# Nanobody edits against the Marinobacter TonB C-terminal domain-containing protein

Target, the TonB C-terminal domain-containing protein from Marinobacter: METAPTTVSADSKAGAPPSDPIPDATPADVTRISQSPSEQDPYLVRLAVHLAHELERLKIPAIGQLSEKTRMEIELHLMKNGTLTRARVTKSTGIKRIDQAAYRAALAASPYPEPPPDNDNQDRFEVELVFSPKRL

Starting nanobody, numbered sequentially along its chain: QVQLQESGGGLVQPGGSLRLSCAASGSDDPPDFMGWYRQPPGKQREWVATIYGRGKKHYADSVKGRFAISRDNAKNTVYLQMNDLKPEDTAVYYCNAALFNDESWGQGTQVTVSS

This is the structural model for those sequences.
Amino acid sequence: METAPTTVSADSKAGAPPSDPIPDATPADVTRISQSPSEQDPYLVRLAVHLAHELERLKIPAIGQLSEKTRMEIELHLMKNGTLTRARVTKSTGIKRIDQAAYRAALAASPYPEPPPDNDNQDRFEVELVFSPKRL
Amino acid sequence: QVQLQESGGGLVQPGGSLRLSCAASGSDDPPDFMGWYRQPPGKQREWVATIYGRGKKHYADSVKGRFAISRDNAKNTVYLQMNDLKPEDTAVYYCNAALFNDESWGQGTQVTVSS
Repeated sequence: METAPTTVSADSKAGAPPSDPIPDATPADVTRISQSPSEQDPYLVRLAVHLAHELERLKIPAIGQLSEKTRMEIELHLMKNGTLTRARVTKSTGIKRIDQAAYRAALAASPYPEPPPDNDNQDRFEVELVFSPKRL
Repeated sequence: QVQLQESGGGLVQPGGSLRLSCAASGSDDPPDFMGWYRQPPGKQREWVATIYGRGKKHYADSVKGRFAISRDNAKNTVYLQMNDLKPEDTAVYYCNAALFNDESWGQGTQVTVSS
């Protein structure tokens, strides 16, 4: 009589996808964060994408609970080497926890892509983020 | 509203050292960042160094390797250790801090590097 069945403990269901089922997550809890589709400045798009990735990585619960498309704007003060020296939320989402999380994500995302060299010494950049809940 | 009190400025010879302090008060929450700017005579204010609440530090190229920013986490105080000072470092040094959008500035402290 032996404990040979070490595998007994782990009956992996054959081929079961690792659907660690998050089946109870409501569809509205999945929120994509992106740049504004109307933004035409390629550099501002790069900044928005950079910040959006940081926010998505943090998996902020309040963002996942949004039920409708939401926007915010953040002013970033960047040095030529992309270092963030100041951030300010200039258009609120209306939800304080999301505004604060975005602000702190902006600080954590430093350094940013370097500003273009021919921008007239511009060091302030207004970035719009769009939060798009998934709806069914 | 965060209140900022600077100290530690003065007159020093080239090659000397000074340590600036900036204490933050008026809020229960620690600032999200604190930092230093300076305004040389007849020039625009320029960034020097920043420390974020999680300890990340950034420096302007002109001071990297000579200046060190640090923070006392318990006292909401930021320090700027300035070593190997040069006449070009002569300026009014300003502390700034922010808690979310609430940004504050100190009154400034004069640093003069002169023979």

All structures and outcomes here are computed rather than measured, with each effect judged by comparing predicted interfaces.

## D32N and F100D

With D32N in CDR1 and F100D in CDR3, the variant ranks far lower than the starting design, which remains the incumbent. Binder Asp32 originally forms a salt bridge with target Arg104 and rests against Tyr103. Binder Phe100 lies among target Val89, Asp99, Gln100 and Tyr103. The edits remove a charge pair and put a carboxylate where a ring sat, close to an acidic target residue. The variant cannot be placed reliably, and either edit could be responsible.

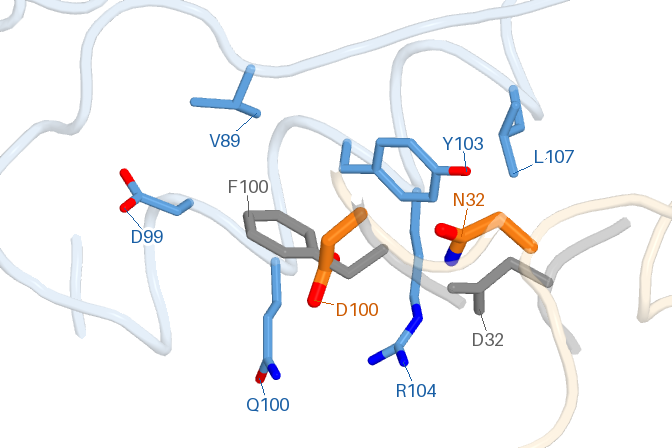
D32N and F100D laid onto the earlier pose, with old side chains gray, new ones orange, and target residues including Asp99, Tyr103 and Arg104 blue. These views use one predicted model apiece and draw its polar contacts as dashes; the text follows the consensus of the predictions, so the two can differ.

## D32N

On its own, D32N is computed to be strongly unfavorable. Asparagine keeps roughly the shape of aspartate but lacks the charge that pairs with Arg104 on the target's helix. No dependable binding pose emerges, which suggests that shape and polarity alone are insufficient here.

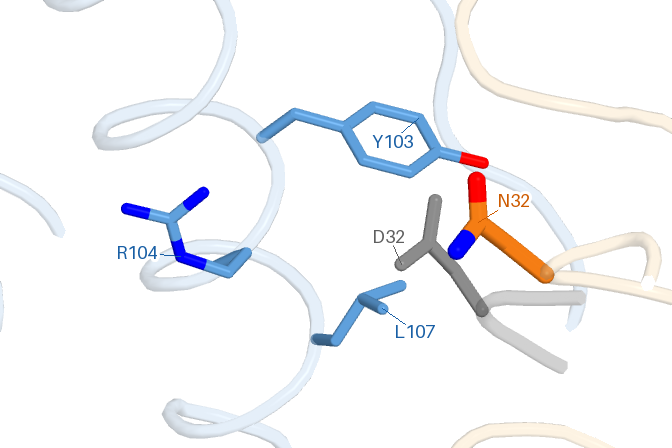
D32N beside target Tyr103, Arg104 and Leu107.

## F33N and E103N

The modelled interface deteriorates sharply with F33N in CDR1 and E103N in CDR3. In the incumbent, binder Phe33 touches target Leu107, and binder Glu103 forms a salt bridge with target Arg86. The asparagines replace a hydrophobic surface and a negative charge together. The resulting pose is uncertain, and the loss cannot be divided between them.

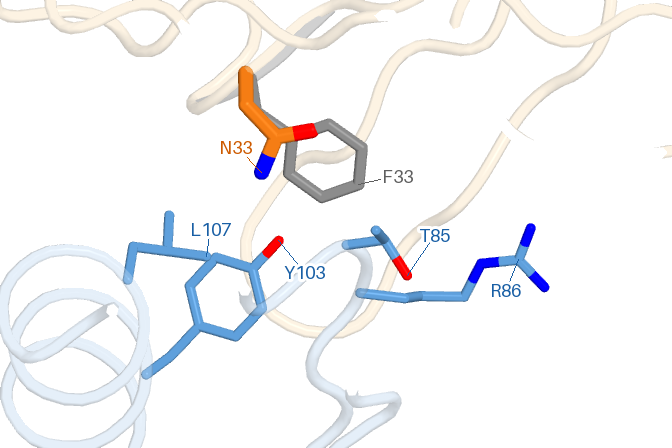
F33N laid onto the earlier pose, near target Thr85, Arg86, Tyr103 and Leu107.

## F100N and N101D

The adjacent CDR3 edits F100N and N101D are expected to hurt greatly. Binder Phe100 spans target Val89 and the nearby helix, while binder Asn101 lies against target Arg88 and Val89 and hydrogen-bonds to the Val89 backbone. Asparagine offers much less packing surface than phenylalanine, and aspartate lacks asparagine's side-chain hydrogen-bond donor. Either loss might matter, but the new contacts cannot be read with confidence.

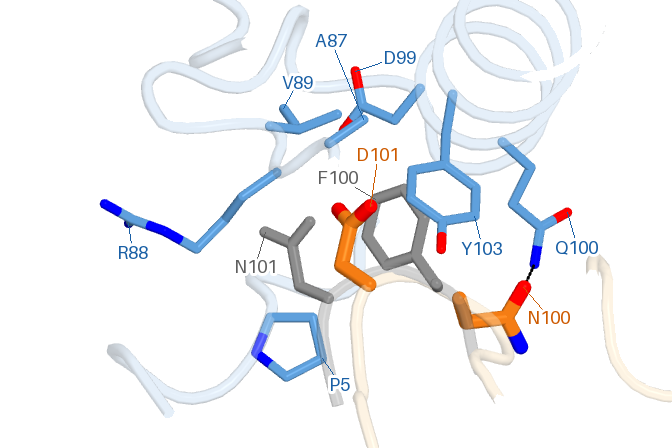
F100N and N101D among target residues including Arg88, Val89, Asp99 and Tyr103.

## Y52F and H58Y

The CDR2 pair Y52F and H58Y is disfavored by the calculation. Binder Tyr52 hydrogen-bonds to the backbone of target Leu84 and touches Leu107, whereas phenylalanine, lacking the hydroxyl, meets target Thr85 instead. At binder position 58, tyrosine lies against target Met79 and Thr83 without histidine's hydrogen bond to Ser110. Binder Lys56 also loses its bonds to the target backbone at Ala108 and Ser110. Gains at binder Asp32 and Asn101 apparently do not make up for this disturbed polar network.

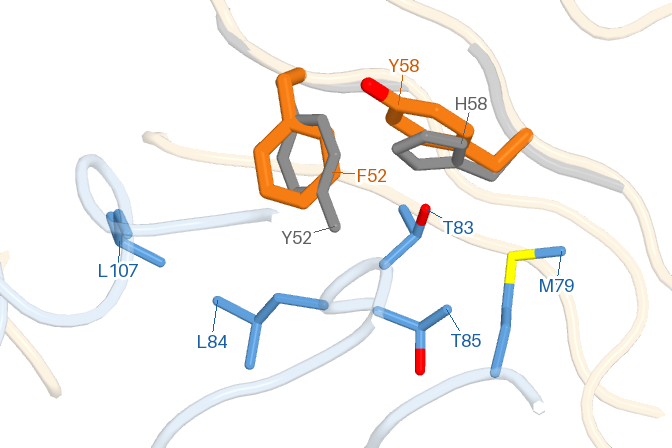
Y52F and H58Y, with the old binder laid onto the new pose, near target Met79, Thr83, Leu84, Thr85 and Leu107.

## D32L

D32L ranks far below the incumbent. Leucine could in principle lean on target Tyr103, but it cannot pair with target Arg104, and the nanobody has no well-defined placement. Since polar and hydrophobic neutral replacements both fare badly, the carboxylate seems to be what counts.

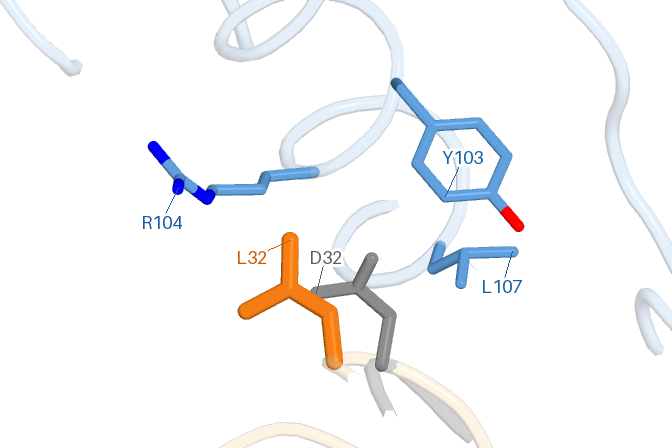
D32L with target Tyr103, Arg104 and Leu107.

## F100L

The calculation strongly disfavors F100L. Leucine is still hydrophobic, but it lacks the broad, flat ring that binder Phe100 sets between target Val89 and the helix bearing Tyr103. No trustworthy pose results. This isolated edit suggests that the site needs a particular size and shape as well as nonpolar character.

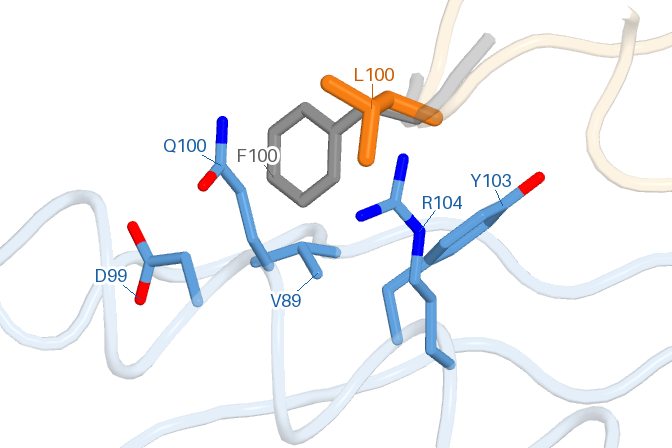
F100L among target Val89, Asp99, Gln100, Tyr103 and Arg104.

## H58Y

With H58Y alone, the modelled interface improves, and the variant becomes the incumbent. Tyrosine keeps histidine's contact with target Thr83 and exchanges the hydrogen bond to target Ser110 for packing against it. The larger ring may cover these loop residues better. The result also points to Y52F as the liability when the two edits came together.

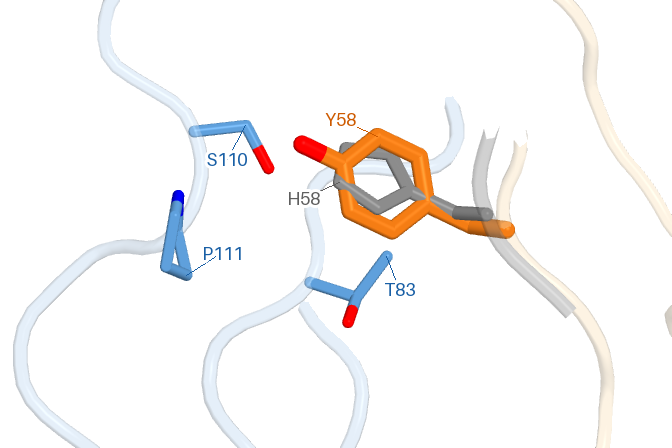
H58Y next to target Thr83, Ser110 and Pro111.

## N101W

N101W is computed to be highly unfavorable. The small amide of binder Asn101 hydrogen-bonds to the target's strand backbone at Val89. A bulky indole probably cannot reproduce that geometry, although the variant's pose is too uncertain to show where it would go.

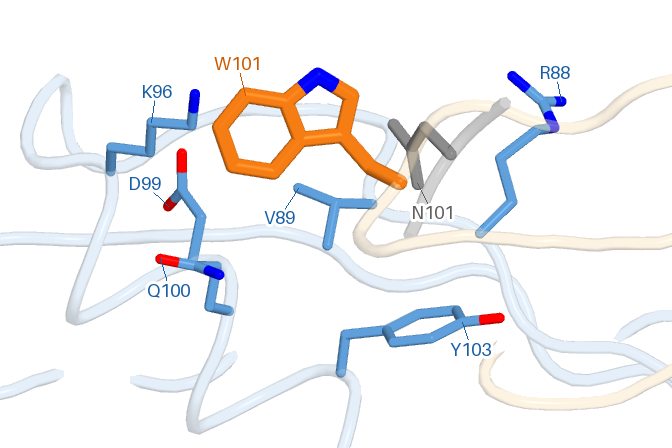
N101W near target residues including Arg88, Val89, Lys96 and Tyr103.

## K56R and Y58M

Together, K56R and Y58M in CDR2 are expected to help, and both pass into the new incumbent. Binder Arg56 keeps lysine's hydrogen bond to the backbone of target Ser110. Binder Met58 retains target Thr83 and reaches Pro111 in place of Ser110, a plausible fit for a flexible, nonpolar chain. Nearby, binder Tyr52 gains packing and a hydrogen bond with target Ser110, and binder Phe33 gains target Thr85, while binder Asn101 loses its packing against target Val89. Neither edit can be credited separately.

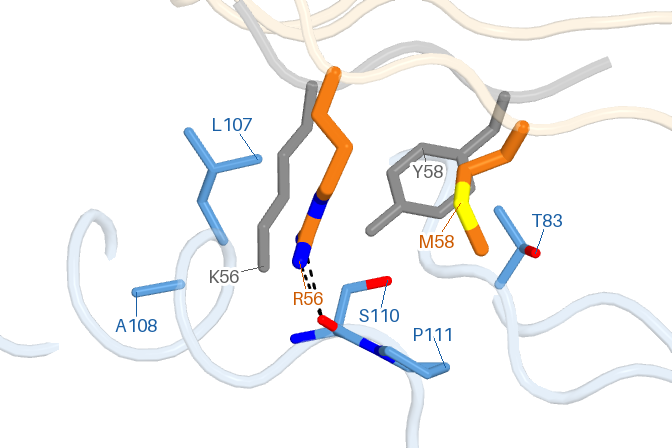
K56R and Y58M with target Thr83, Leu107, Ala108, Ser110 and Pro111.

## Y52F

Y52F by itself makes the modelled interface deteriorate severely. The ring still touches target Leu107, but the hydrogen bonds to target Ser110 and the Leu84 backbone disappear. The backbone of binder Tyr59 also loses its bond to target Asn81, and binder Phe33 parts from target Thr85. Because the edit removes only a hydroxyl, that group appears to hold CDR2 in register against the target's loops.

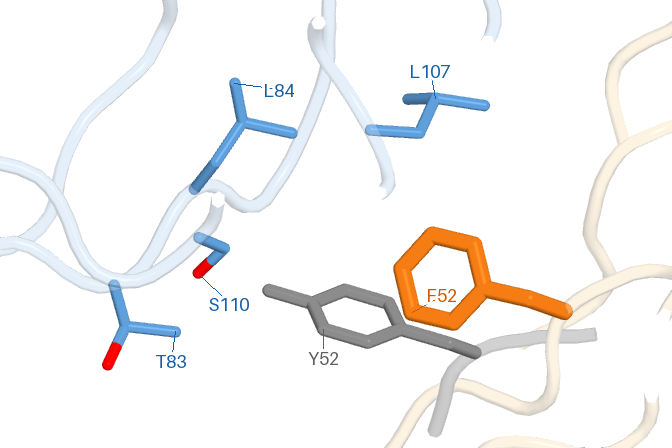
Y52F beside target Thr83, Leu84, Leu107 and Ser110.

## M58G

The M58G variant ranks lower than the incumbent. Where methionine lies against target Thr83 and Pro111, glycine only grazes Thr83. Binder Arg56 picks up a hydrogen bond to the backbone of target Leu107, but this seems too little to offset the missing side-chain packing.

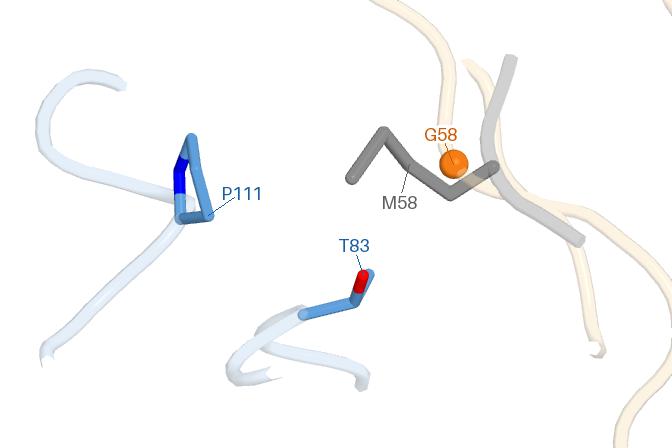
M58G with target Thr83 and Pro111.

## E103R

E103R is computed to be roughly neutral, so the incumbent keeps glutamate. Arginine still rests against target Arg86, but the salt bridge gives way to like charges near target Arg86 and Arg124. Binder Arg56 again gains a bond to the backbone of target Leu107. The contacts do not clearly explain why charge reversal is tolerated, though the result suggests that this salt bridge contributes little.

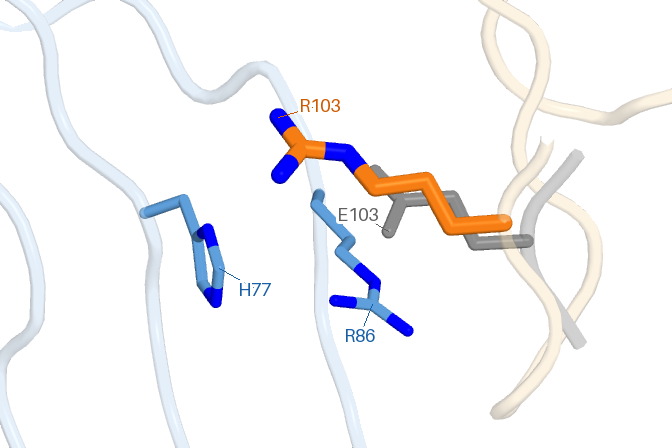
E103R near target His77 and Arg86.

## Y52L and F100Y

Combining Y52L with F100Y is heavily disfavored by the calculation. Leucine cannot supply the side-chain hydrogen bonds of binder Tyr52 to target Leu84 and Ser110, while tyrosine adds a hydroxyl to the ring beside target Val89. No reliable pose is found. The change at position 52 could suffice to explain this, so tolerance for F100Y remains unknown.

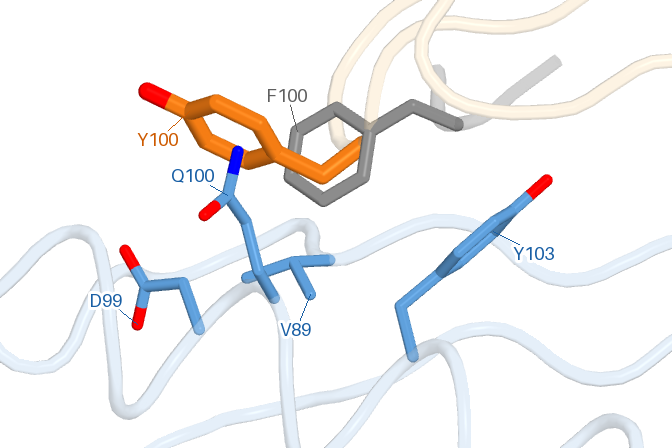
F100Y among target Val89, Asp99, Gln100 and Tyr103.

## N101T and D102S

N101T and D102S, both in CDR3, are expected to hurt badly. Binder Asn101 runs along the target strand, bonding through its own backbone to target Arg86 and reaching the Val89 backbone. Binder Asp102 only brushes target Arg86. The shorter, branched threonine is therefore the likelier cause, but the edits are not separated and the new pose is unresolved.

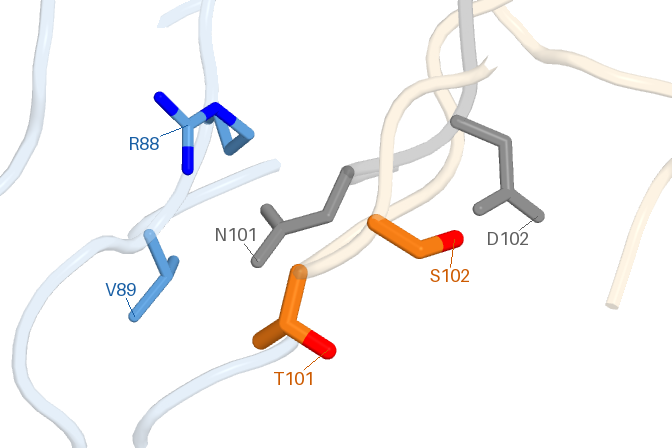
N101T and D102S beside target Arg88 and Val89.

## Y52G and F100I

A variant carrying Y52G and F100I ranks far lower. Glycine removes both the ring that meets target Leu107 and its hydrogen-bonding hydroxyl. Isoleucine puts a branched aliphatic chain where phenylalanine meets target Val89 and Tyr103. The nanobody cannot be confidently positioned, in keeping with the single edits at each site.

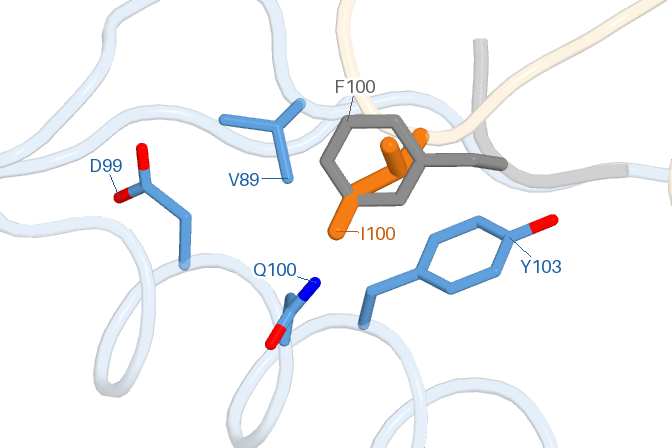
F100I with target Val89, Asp99, Gln100 and Tyr103.

## F33L

F33L in CDR1 is favored by the calculation and is carried forward. In the incumbent, binder Phe33 touches target Leu84, Thr85, Arg86, Tyr103 and Leu107, whereas leucine keeps only Thr85. These contacts do not explain the gain. One possibility is that a smaller hydrophobic side chain lets its neighbors settle more comfortably.

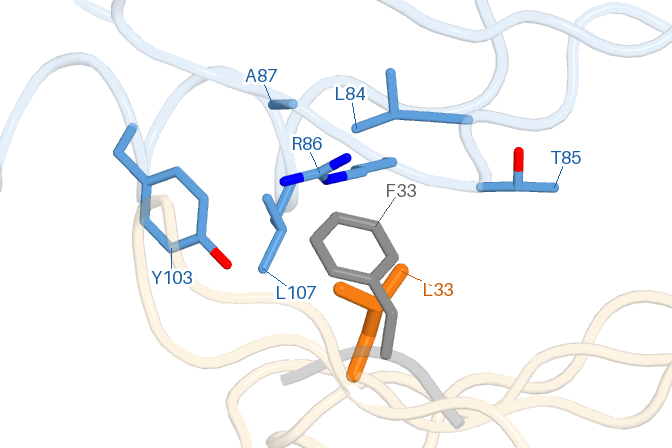
F33L near target Leu84, Thr85, Arg86, Ala87, Tyr103 and Leu107.

## F33L, K56R and H58M together

The best design overall differs from the start by F33L, K56R and H58M, the last reached by way of tyrosine. It ranks far higher than the starting nanobody, and its interface is predicted with confidence.

Final sequence: QVQLQESGGGLVQPGGSLRLSCAASGSDDPPDLMGWYRQPPGKQREWVATIYGRGRKMYADSVKGRFAISRDNAKNTVYLQMNDLKPEDTAVYYCNAALFNDESWGQGTQVTVSS

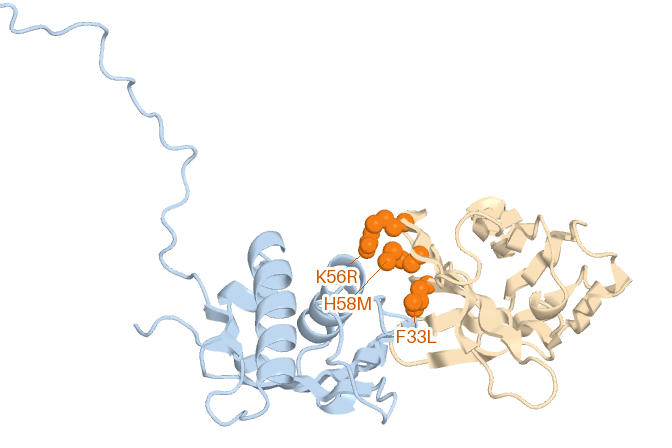
The whole final complex, with the target pale blue, the binder pale orange, and the F33L, K56R and H58M side chains as orange spheres.

## What the predictions favor against this target

The predictions favor keeping binder Tyr52, Phe100, Asn101 and Asp32. Position 52 wants a ring with a hydroxyl that reaches target Leu84 and Ser110. Position 100 wants an aromatic ring between target Val89 and the helix, and position 101 a compact amide along the target strand. Position 32 prefers aspartate, although in the final model it contacts target Tyr103 without the Arg104 salt bridge, so that pairing may not be the whole reason.

The computed gains lie around these anchors: leucine at binder position 33, and a side chain at 58 that packs against the target loops near Thr83, best seen as methionine together with binder Arg56. Binder position 103 appears tolerant of either charge. The calculations argue against neutralizing position 32, removing the hydroxyl at 52, emptying 58, giving up the ring at 100, or placing a bulky residue at 101.